# A helical minibinder against a Globodera SPRY domain

The starting design was an 85-residue minibinder, largely helical and rich in charged side chains. It had no well-defined placement on its target, a B30.2/SPRY domain-containing protein from Globodera.

Target sequence: MANLQIQRRRRLPLELQCEVISALPFQHGRRMLLLCNSIAKNCIALIRKQKEKFENRWDPTACHYKLALIGPEQLIVQHNGARAGSVLAENPMSKNPYFEVESLEQTWTKGFIWIGLATKQMPLNNPVGLDEGTYGYASVGFLCGHEVEESFYGVDGRTYSRGMPSFGCSDVVGCGVNLKNGQIIYTKNGERLDTANLFVDSAAELFPCISLFGHGTKIEANFGPNFKYKF

Starting binder: ESSLFRFLSEEELKEFSKEELEQLLSIVQRMKKRIKKRLKRGDISEERRRRLEEFLKDVEEQIKLLQKEIAKKEAEDDDDDRRRN

In silico complex, binder last:
Amino acid sequence: MANLQIQRRRRLPLELQCEVISALPFQHGRRMLLLCNSIAKNCIALIRKQKEKFENRWDPTACHYKLALIGPEQLIVQHNGARAGSVLAENPMSKNPYFEVESLEQTWTKGFIWIGLATKQMPLNNPVGLDEGTYGYASVGFLCGHEVEESFYGVDGRTYSRGMPSFGCSDVVGCGVNLKNGQIIYTKNGERLDTANLFVDSAAELFPCISLFGHGTKIEANFGPNFKYKF
Amino acid sequence: ESSLFRFLSEEELKEFSKEELEQLLSIVQRMKKRIKKRLKRGDISEERRRRLEEFLKDVEEQIKLLQKEIAKKEAEDDDDDRRRN
């Protein structure tokens, strides 16, 4: 196991090379990189490419002025005001089709959180899902959006639950879109919620969005690659 | 399971400021408007109509509670102004 040698006539696929190195403790991975310059160069390039694929952050140019972006990666959002405020992520759902947020403060009794999908045109003082073409899941346990109100009661006569579970401090909630069929996905604490009849019907590009209500409400985003929900 | 959707009780509303209550009222009034617009469509099933009317009832009750608490907060502000004058 100590010697990965690249023979002149053979090359390992780059993904396999990185998988071997990633399975080792950090010290052994660095040793392997030093032993094989070609493998090291390719692994660094693949790791950077994979990091770029999952990299996202809250966009300071699409952030309500009462929301503060905290931390070096701009993943934490805190509400410093009394009115609802929204922030969008930099990359759209078409690039990164799933994200999660964790509620960091006790927000359920004094504040509300919406997780969802916003258009670039959505006013930042609106909770996501209340503006046309946007979709949101509110911490008090209801869904917002044009199709969301219809989905409570079904198009084909099926009866649905009146709402979604509530969520609060220490809960992790996720939001996604199946890019093949447009289905909206919500998760709570790693479990997929029943969204069988929830579909994106907007032609506009959609972005990860969080909306906060209540002074001191605080969340942390997880844009991947390691999610609580496992696909 | 038990209650998947929770409206705020009268006790829970007391913890909010007047500004927060006014924002919540605006949000819930927008929900009411959207439900009423859906109910006017002629293409909804009887079952869907009944469920939307049930939801509308809950939304209207929430509006009444919000308006009641806002009125209480306004009365408190007027009393405070009178004492300072």
């Amino acid at each position: 196991m100590a010697n990965l040698q690249i023979q002149r006539r053979r090359r390992l696929p780059l993904e396999l090379q990185c998988e071997v190195i990633s399975a080792l403790p950090f010290q052994h991975g660095r040793r392997m990189l030093l032993l094989c310059n070609s493998i090291a160069k390719n692994c660094i390039a693949l790791i950077r490419k994979q990091k770029e694929k999952f990299e996202n952050r809250w966009d300071p140019t699409a952030c309500h002025y009462k929301l503060a972006l905290i931390g070096p990666e701009q993943l934490i959002v805190q509400h410093n005001g009394a009115r609802a405020g929204s922030v969008l992520a930099e990359n759209p759902m078409s690039k990164n089709p799933y994200f999660e947020v964790e509620s960091l403060e006790q927000t359920w009794t004094k504040g509300f959180i919406w997780i969802g999908l916003a258009t670039k045109q959505m006013p930042l003082n609106n909770p996501v899902g209340l503006d046309e073409g946007t979709y949101g899941y509110a911490s008090v346990g209801f869904l917002c959006g044009h199709e969301v109100e219809e989905s409570f009661y079904g198009v084909d006569g099926r009866t649905y639950s009146r709402g979604m579970p509530s969520f609060g401090c220490s809960d992790v909630v996720g939001c996604g879109v199946n890019l093949k069929n447009g289905q909206i996905i919500y998760t709570k604490n790693g479990e997929r919620l029943d969204t069988a009849n929830l579909f994106v019907d907007s032609a506009a590009e959609l972005f990860p969005c969080i909306s906060l209500f209540g002074h001191g409400t605080k969340i942390e985003a997880n844009f991947g690659p390691n999610f609580k929900y496992k696909f | 399971e038990s209650s998947l959707f929770r409206f705020l009780s009268e006790e829970e509303l007391k913890e909010f400021s007047k500004e927060e209550l006014e924002q919540l009222l605006s949000i819930v009034q927008r929900m009411k408007k959207r439900i009423k617009k859906r109910l006017k469509r002629g293409d909804i099933s009887e079952e869907r109509r009944r469920r939307l009317e049930e939801f509308l009832k809950d939304v209207e009750e929430q509006i009444k509670l919000l308006q009641k608490e806002i009125a209480k907060k306004e009365a408190e502000d007027d009393d405070d102004d009178r004492r300072r004058n």

All structures and outcomes were computed rather than measured, with each effect judged by comparing predicted interfaces. Each round changed the best design so far, called the parent.

## The binder's helices and loops as a docking surface

Round 1 made R34Y in helix 2. Compared with the parent, this binder showed a predicted loss of affinity. An aromatic ring replaced a flexible, positive side chain, but neither design could be placed reliably, so contacts could not explain the loss.

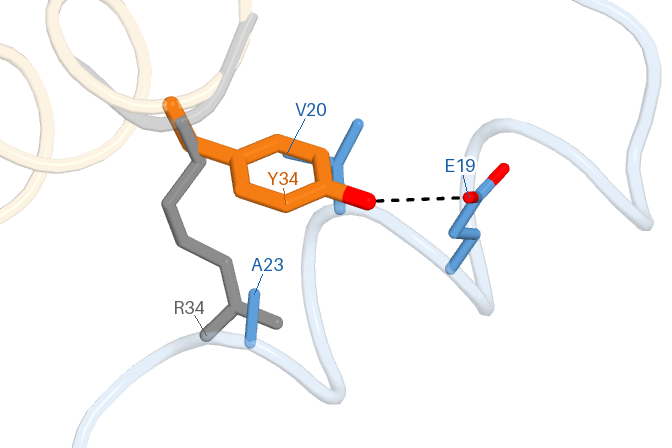
R34Y near target E19, V20 and A23, with the parent overlaid on the new pose, the old side chain in gray, the new one in orange and target residues in blue. Each close-up shows one of several predicted models, with close polar atoms joined by dashes; only those that persist from model to model count as bonds in the text.

In round 2, the L24M/R30L variant lost predicted affinity. Both changes lay in helix 2, where one exchanged hydrophobic side chains and the other removed a positive charge. The placement stayed uncertain, and their effects could not be separated.

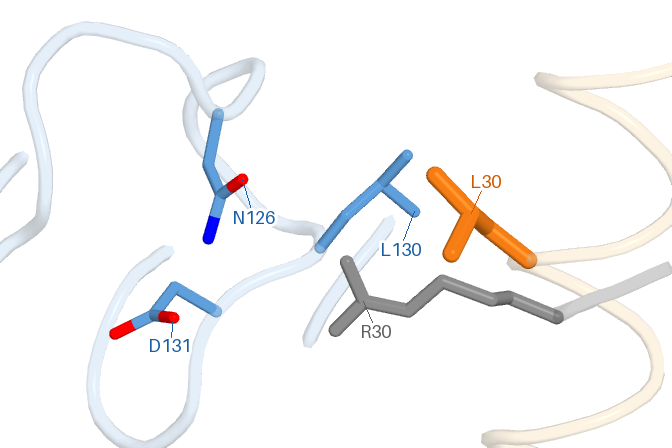
R30L with target N126, L130 and D131.

Round 3 tried G42K, which left predicted binding about the same. Glycine often helps a chain turn, yet lysine in this loop after helix 2 brought neither an evident penalty nor a defined interface. It was not kept.

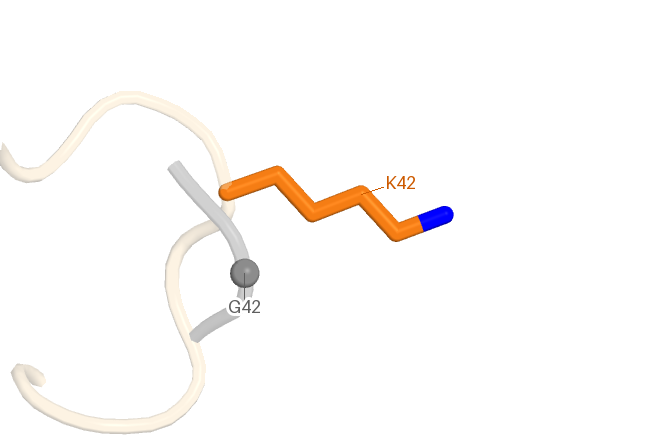
G42K, with no target residue near enough to be drawn.

Round 4 combined F16V/E20Y/I27F, and the binder showed lower predicted affinity than the parent. A loop lost an aromatic ring while helix 2 acquired rings at positions 20 and 27. The added bulk did not settle the binder, and no single change could be blamed.

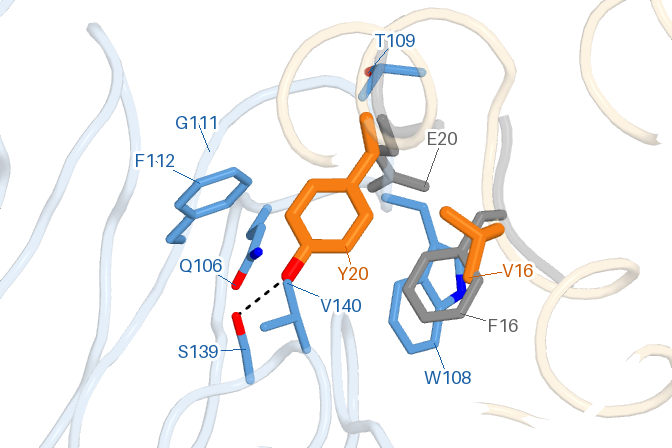
E20Y and F16V near target W108, T109, F112 and V140, with the parent overlaid on the new pose.

The F5Q/R6N/Q23W variant of round 5 lost modelled affinity. Neutral amides replaced a ring and a positive charge in the N-terminal loop, and a large tryptophan entered helix 2. There were no dependable contacts to interpret.

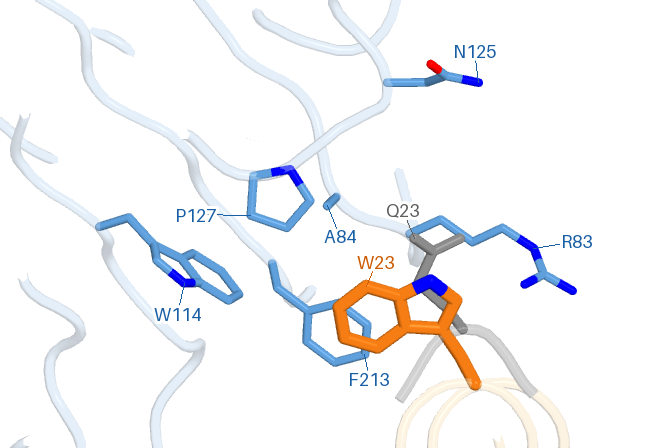
Q23W with target R83, A84, P127 and F213.

Round 6 made L4E, and the result was poorer predicted binding. Putting a charge in the N-terminal loop may have removed useful hydrophobic surface, though the uncertain placement left this a guess.

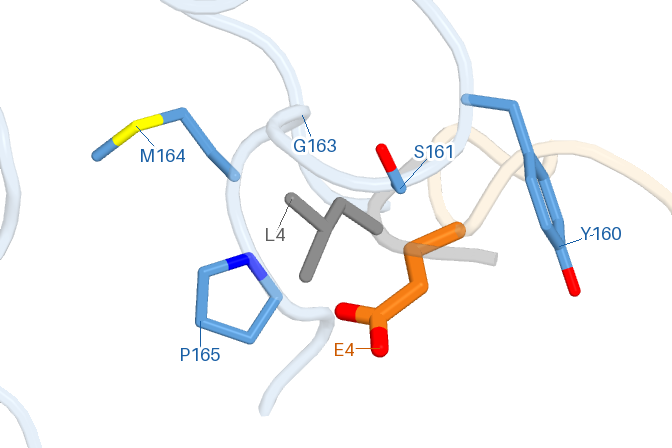
L4E with target Y160, S161, M164 and P165.

Round 7 introduced R48K in helix 3. Relative to the parent, computed affinity fell. Lysine kept the charge but lacked arginine's broad hydrogen-bonding group; without a settled interface, it was unclear whether that mattered.

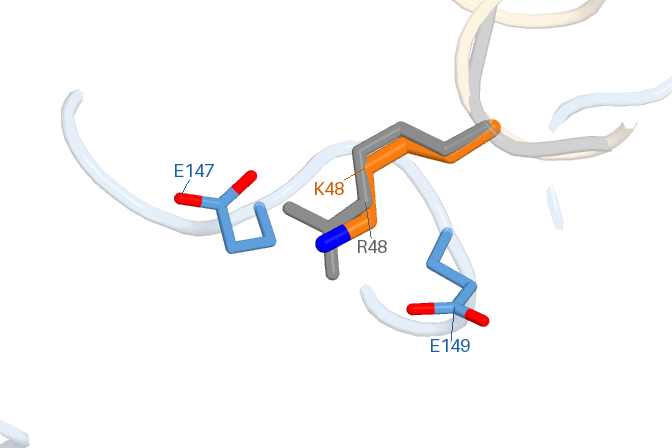
R48K near target E147 and E149, with the parent overlaid on the new pose.

In round 8, the L8V/R38K variant roughly kept its predicted affinity. Both changes were conservative, shortening a hydrophobic loop residue and preserving a charge in helix 2. The binder's position remained unresolved, and the starting design was still the parent.

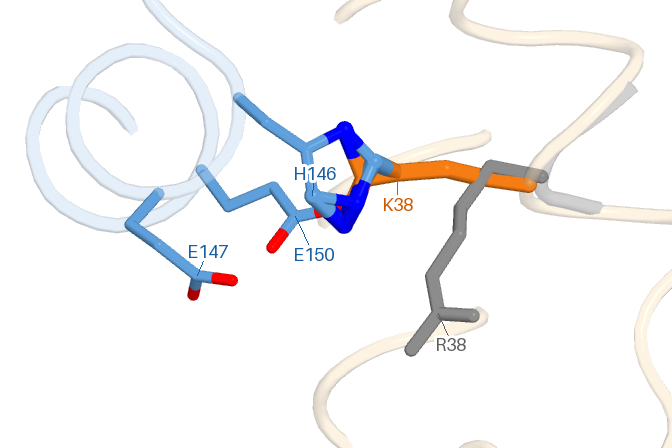
R38K near target H146, E147 and E150, with the parent overlaid on the new pose.

## Helices 1 and 2 and the target surface opposite

Round 9 combined E12R/E15N/R34M, and the verdict was improved predicted binding. The binder now took a defined position. In helix 1, R12 hydrogen-bonded to the backbone of target W108 and T109 and lay against target F112, while the backbone of N15 hydrogen-bonded to target K110. In helix 2, M34 rested on target L130.

Arginine offered hydrogen-bond donors that glutamate lacked, and methionine plausibly suited a leucine neighbour, but the credit belonged to the changes as a set. All were carried forward.

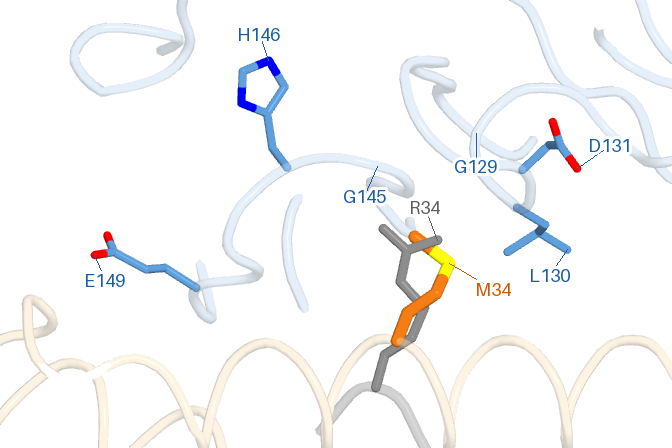
R34M with target G129, L130, D131, G145 and H146.

Round 10 made R12Y/R30W. Against the new parent, this binder showed a large loss of predicted affinity. In the parent, R12 had held the target's W108 and T109 backbone, while R30 had formed a salt bridge with target D131 and a hydrogen bond to the backbone of target L130. With aromatic rings in their places, the binder no longer docked in a defined way. The rings probably could not replace those polar contacts, although either change might have caused most of the damage.

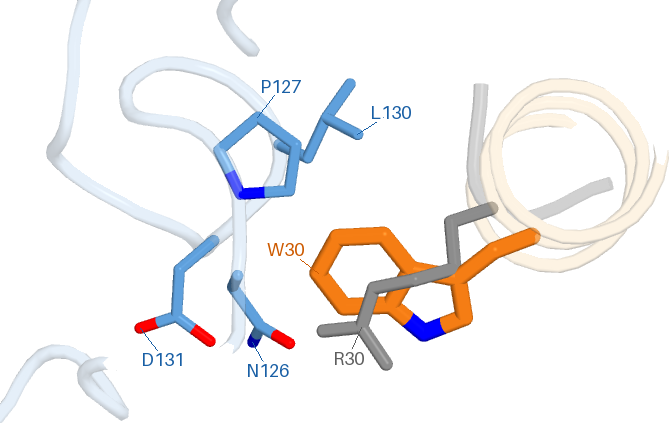
R30W with target N126, P127, L130 and D131.

In round 11, the Q23N variant gained greatly in predicted affinity and became the parent. Q23, in helix 2, had lain against target R83 and F213. Asparagine, shorter by a methylene group, kept that packing and added a hydrogen bond to the backbone of target A84. The shorter reach probably put the amide at a better distance from that backbone.

The binder also shifted, breaking the contacts of L4 with target F142 and F7 with target F112, along with the R30 salt bridge to target D131. The gain could therefore have reflected the new seating as well as the new bond.

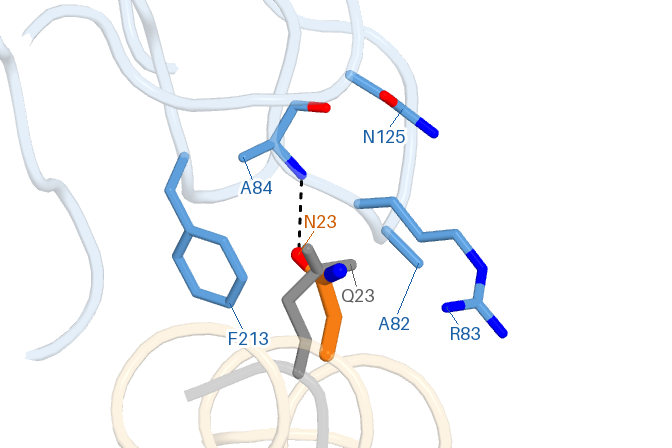
Q23N with target A82, R83, A84, N125 and F213.

Round 12 paired F7L/R38K, giving improved predicted binding, and both changes were kept. In the N-terminal loop, F7 had touched target V140 and F142, whereas L7 touched only V140. In helix 2, R38 had hydrogen-bonded to the backbone of target E147. K38 instead bonded to the backbone of target G145 and V148, lay against target H146 and Y153, and hydrogen-bonded to Y153 too.

The binder moved again. R30 regained its salt bridge to target D131, R48 formed one with target E150, and M34 left target L130 for G145. Lysine's compact charged tip may have fitted this target loop better than arginine's. Still, R38K was never tested alone, and alongside L8V in round 8 it had brought no gain, so any benefit seemed to depend on its context.

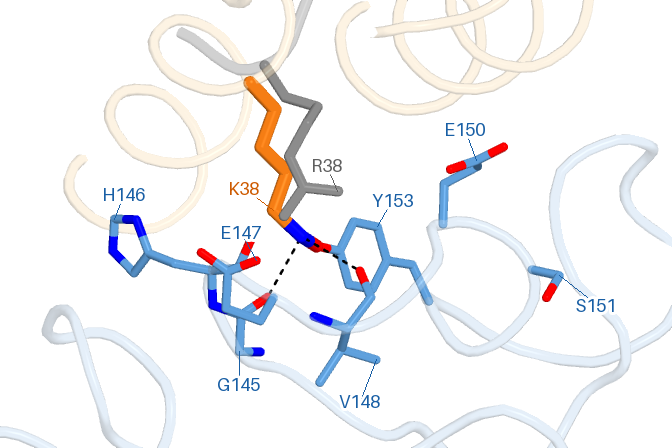
R38K with target G145, H146, E147, V148 and Y153.

## Helices 2 and 3 along target G145 to Y160

Round 13 made E54D in helix 3. Compared with the parent, the binder showed essentially no change in predicted affinity. E54 had rested against target T159 and Y160; the shorter aspartate traded that packing for a hydrogen bond to T159. Elsewhere, binder L7 picked up contact with target W108. These differences apparently balanced, and the parent was retained.

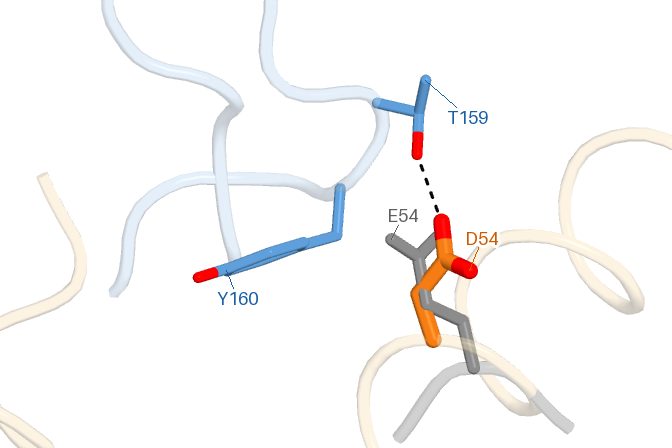
E54D with target T159 and Y160.

The D58R variant of round 14 kept about the same predicted affinity. D58, in helix 3, had formed a salt bridge with target R158 and a hydrogen bond with target Y160. The arginine made no lasting contact, and binder L8 also came away from target F112. The contacts did not explain why this cost so little, though exposed salt bridges often contribute little because water competes for the charges. The change was not adopted.

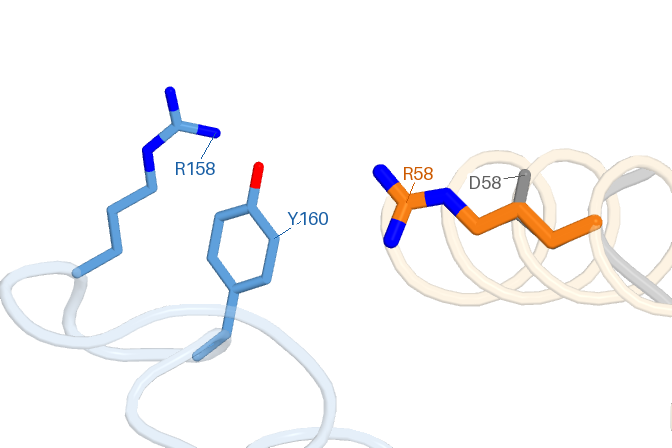
D58R with target R158 and Y160.

Round 15 tried M34Y in helix 2, and the outcome was far poorer predicted binding. M34 had fitted against target G145 and H146. Tyrosine instead hydrogen-bonded to the G145 backbone and touched target F152, while binder F16 gained contact with target T109.

Those contacts alone gave no clear reason for so large a loss. One possibility was that a rigid ring with a polar tip fitted beside this loop less comfortably than flexible methionine. Tyrosine had also fared worse than arginine, another flexible residue, in round 1. M34 stayed.

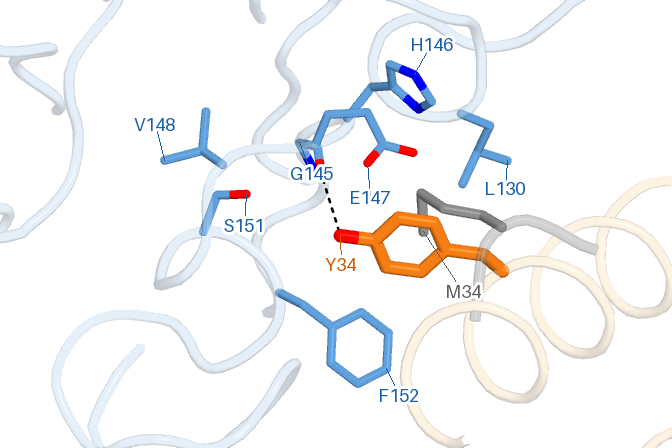
M34Y with target L130, G145, H146 and F152.

Round 16 combined R41Y/E54Q/F55R. Relative to the parent, the binder showed a loss of predicted affinity. Loop residue R41 had formed a salt bridge with target E147, and E54 had lain against target T159 and Y160; neither replacement held a consistent contact. F55, in helix 3, had nestled against target Y153 and Y160, whereas R55 only grazed target L143, E150 and S151.

The disturbance spread: M34 moved from target H146 to L130, K38 lost its bond to the target V148 backbone, and R48 lost its salt bridge with target E150. Losing both aromatic packing and charge pairing plausibly explained the result, but the changes could not be weighed individually. None was kept.

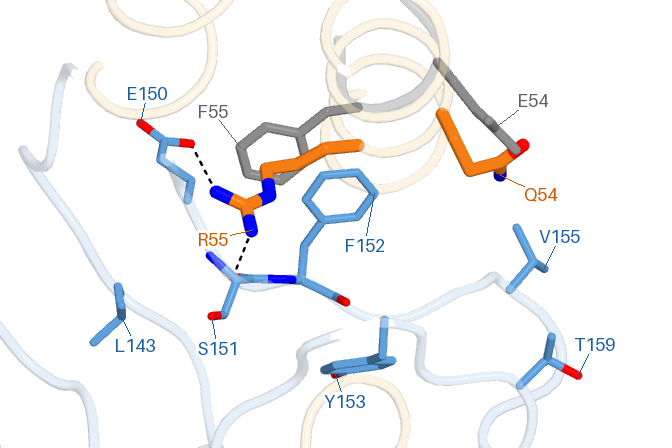
F55R and E54Q with target L143, E150, S151, Y153 and T159.

## The whole interface

The best design was the parent established in round 12, carrying F7L/E12R/E15N/Q23N/R34M/R38K. Its predicted binding was far better than the starting design's, and its modelled interface was well defined.

Final binder: ESSLFRLLSEERLKNFSKEELENLLSIVQRMKKMIKKKLKRGDISEERRRRLEEFLKDVEEQIKLLQKEIAKKEAEDDDDDRRRN

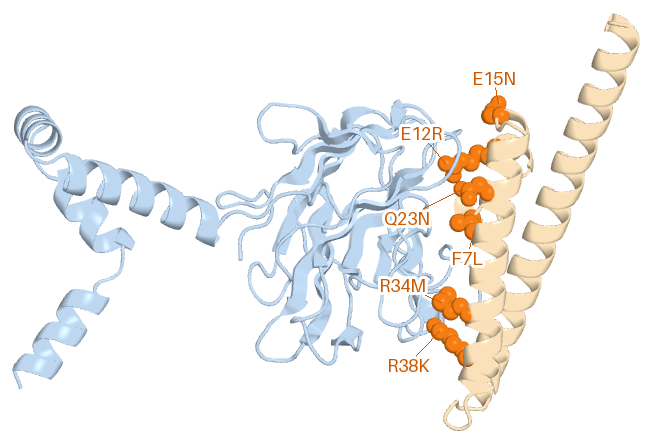
The final complex, with the target in pale blue, the binder in pale orange and side chains that differ from the start as orange spheres.

The predictions favored a binder that laid helix 2 across the target with closely fitted side chains. The clearest preference was for a short amide at position 23, reaching the target A84 backbone. Flexible methionine was preferred to tyrosine at 34, and lysine at 38, which arrived together with L7, engaged the target loop from G145 to V148. R12 and N15 came with the first defined placement but held no steady contacts in the final model, leaving their role uncertain.

Hydrophobic side chains covered the target's nonpolar patches, although these positions were not tested singly. Binder L7 met target V140; L8, F16 and L24 gathered around target F112, with the latter two also on F213; I27 met target P127; M31 met target L130 and F142; and aromatic F55 met target Y153 and Y160. Around them, the favored design matched charges. Binder E19 and E20 paired with target R83 and K110, and binder R30, K37, R41 and R48 paired with target D131, E132, E147 and E150, respectively. Positions 54 and 58 tolerated the single changes tried.

The predictions argued against tyrosine at 34, against replacing the arginines at 12 and 30 together with aromatics, and against giving up R41, E54 and F55 as a group. Every variant that introduced an aromatic residue fared worse, often with other changes alongside, so the predictions favored well-placed polar groups and flexible hydrophobic side chains over added bulk.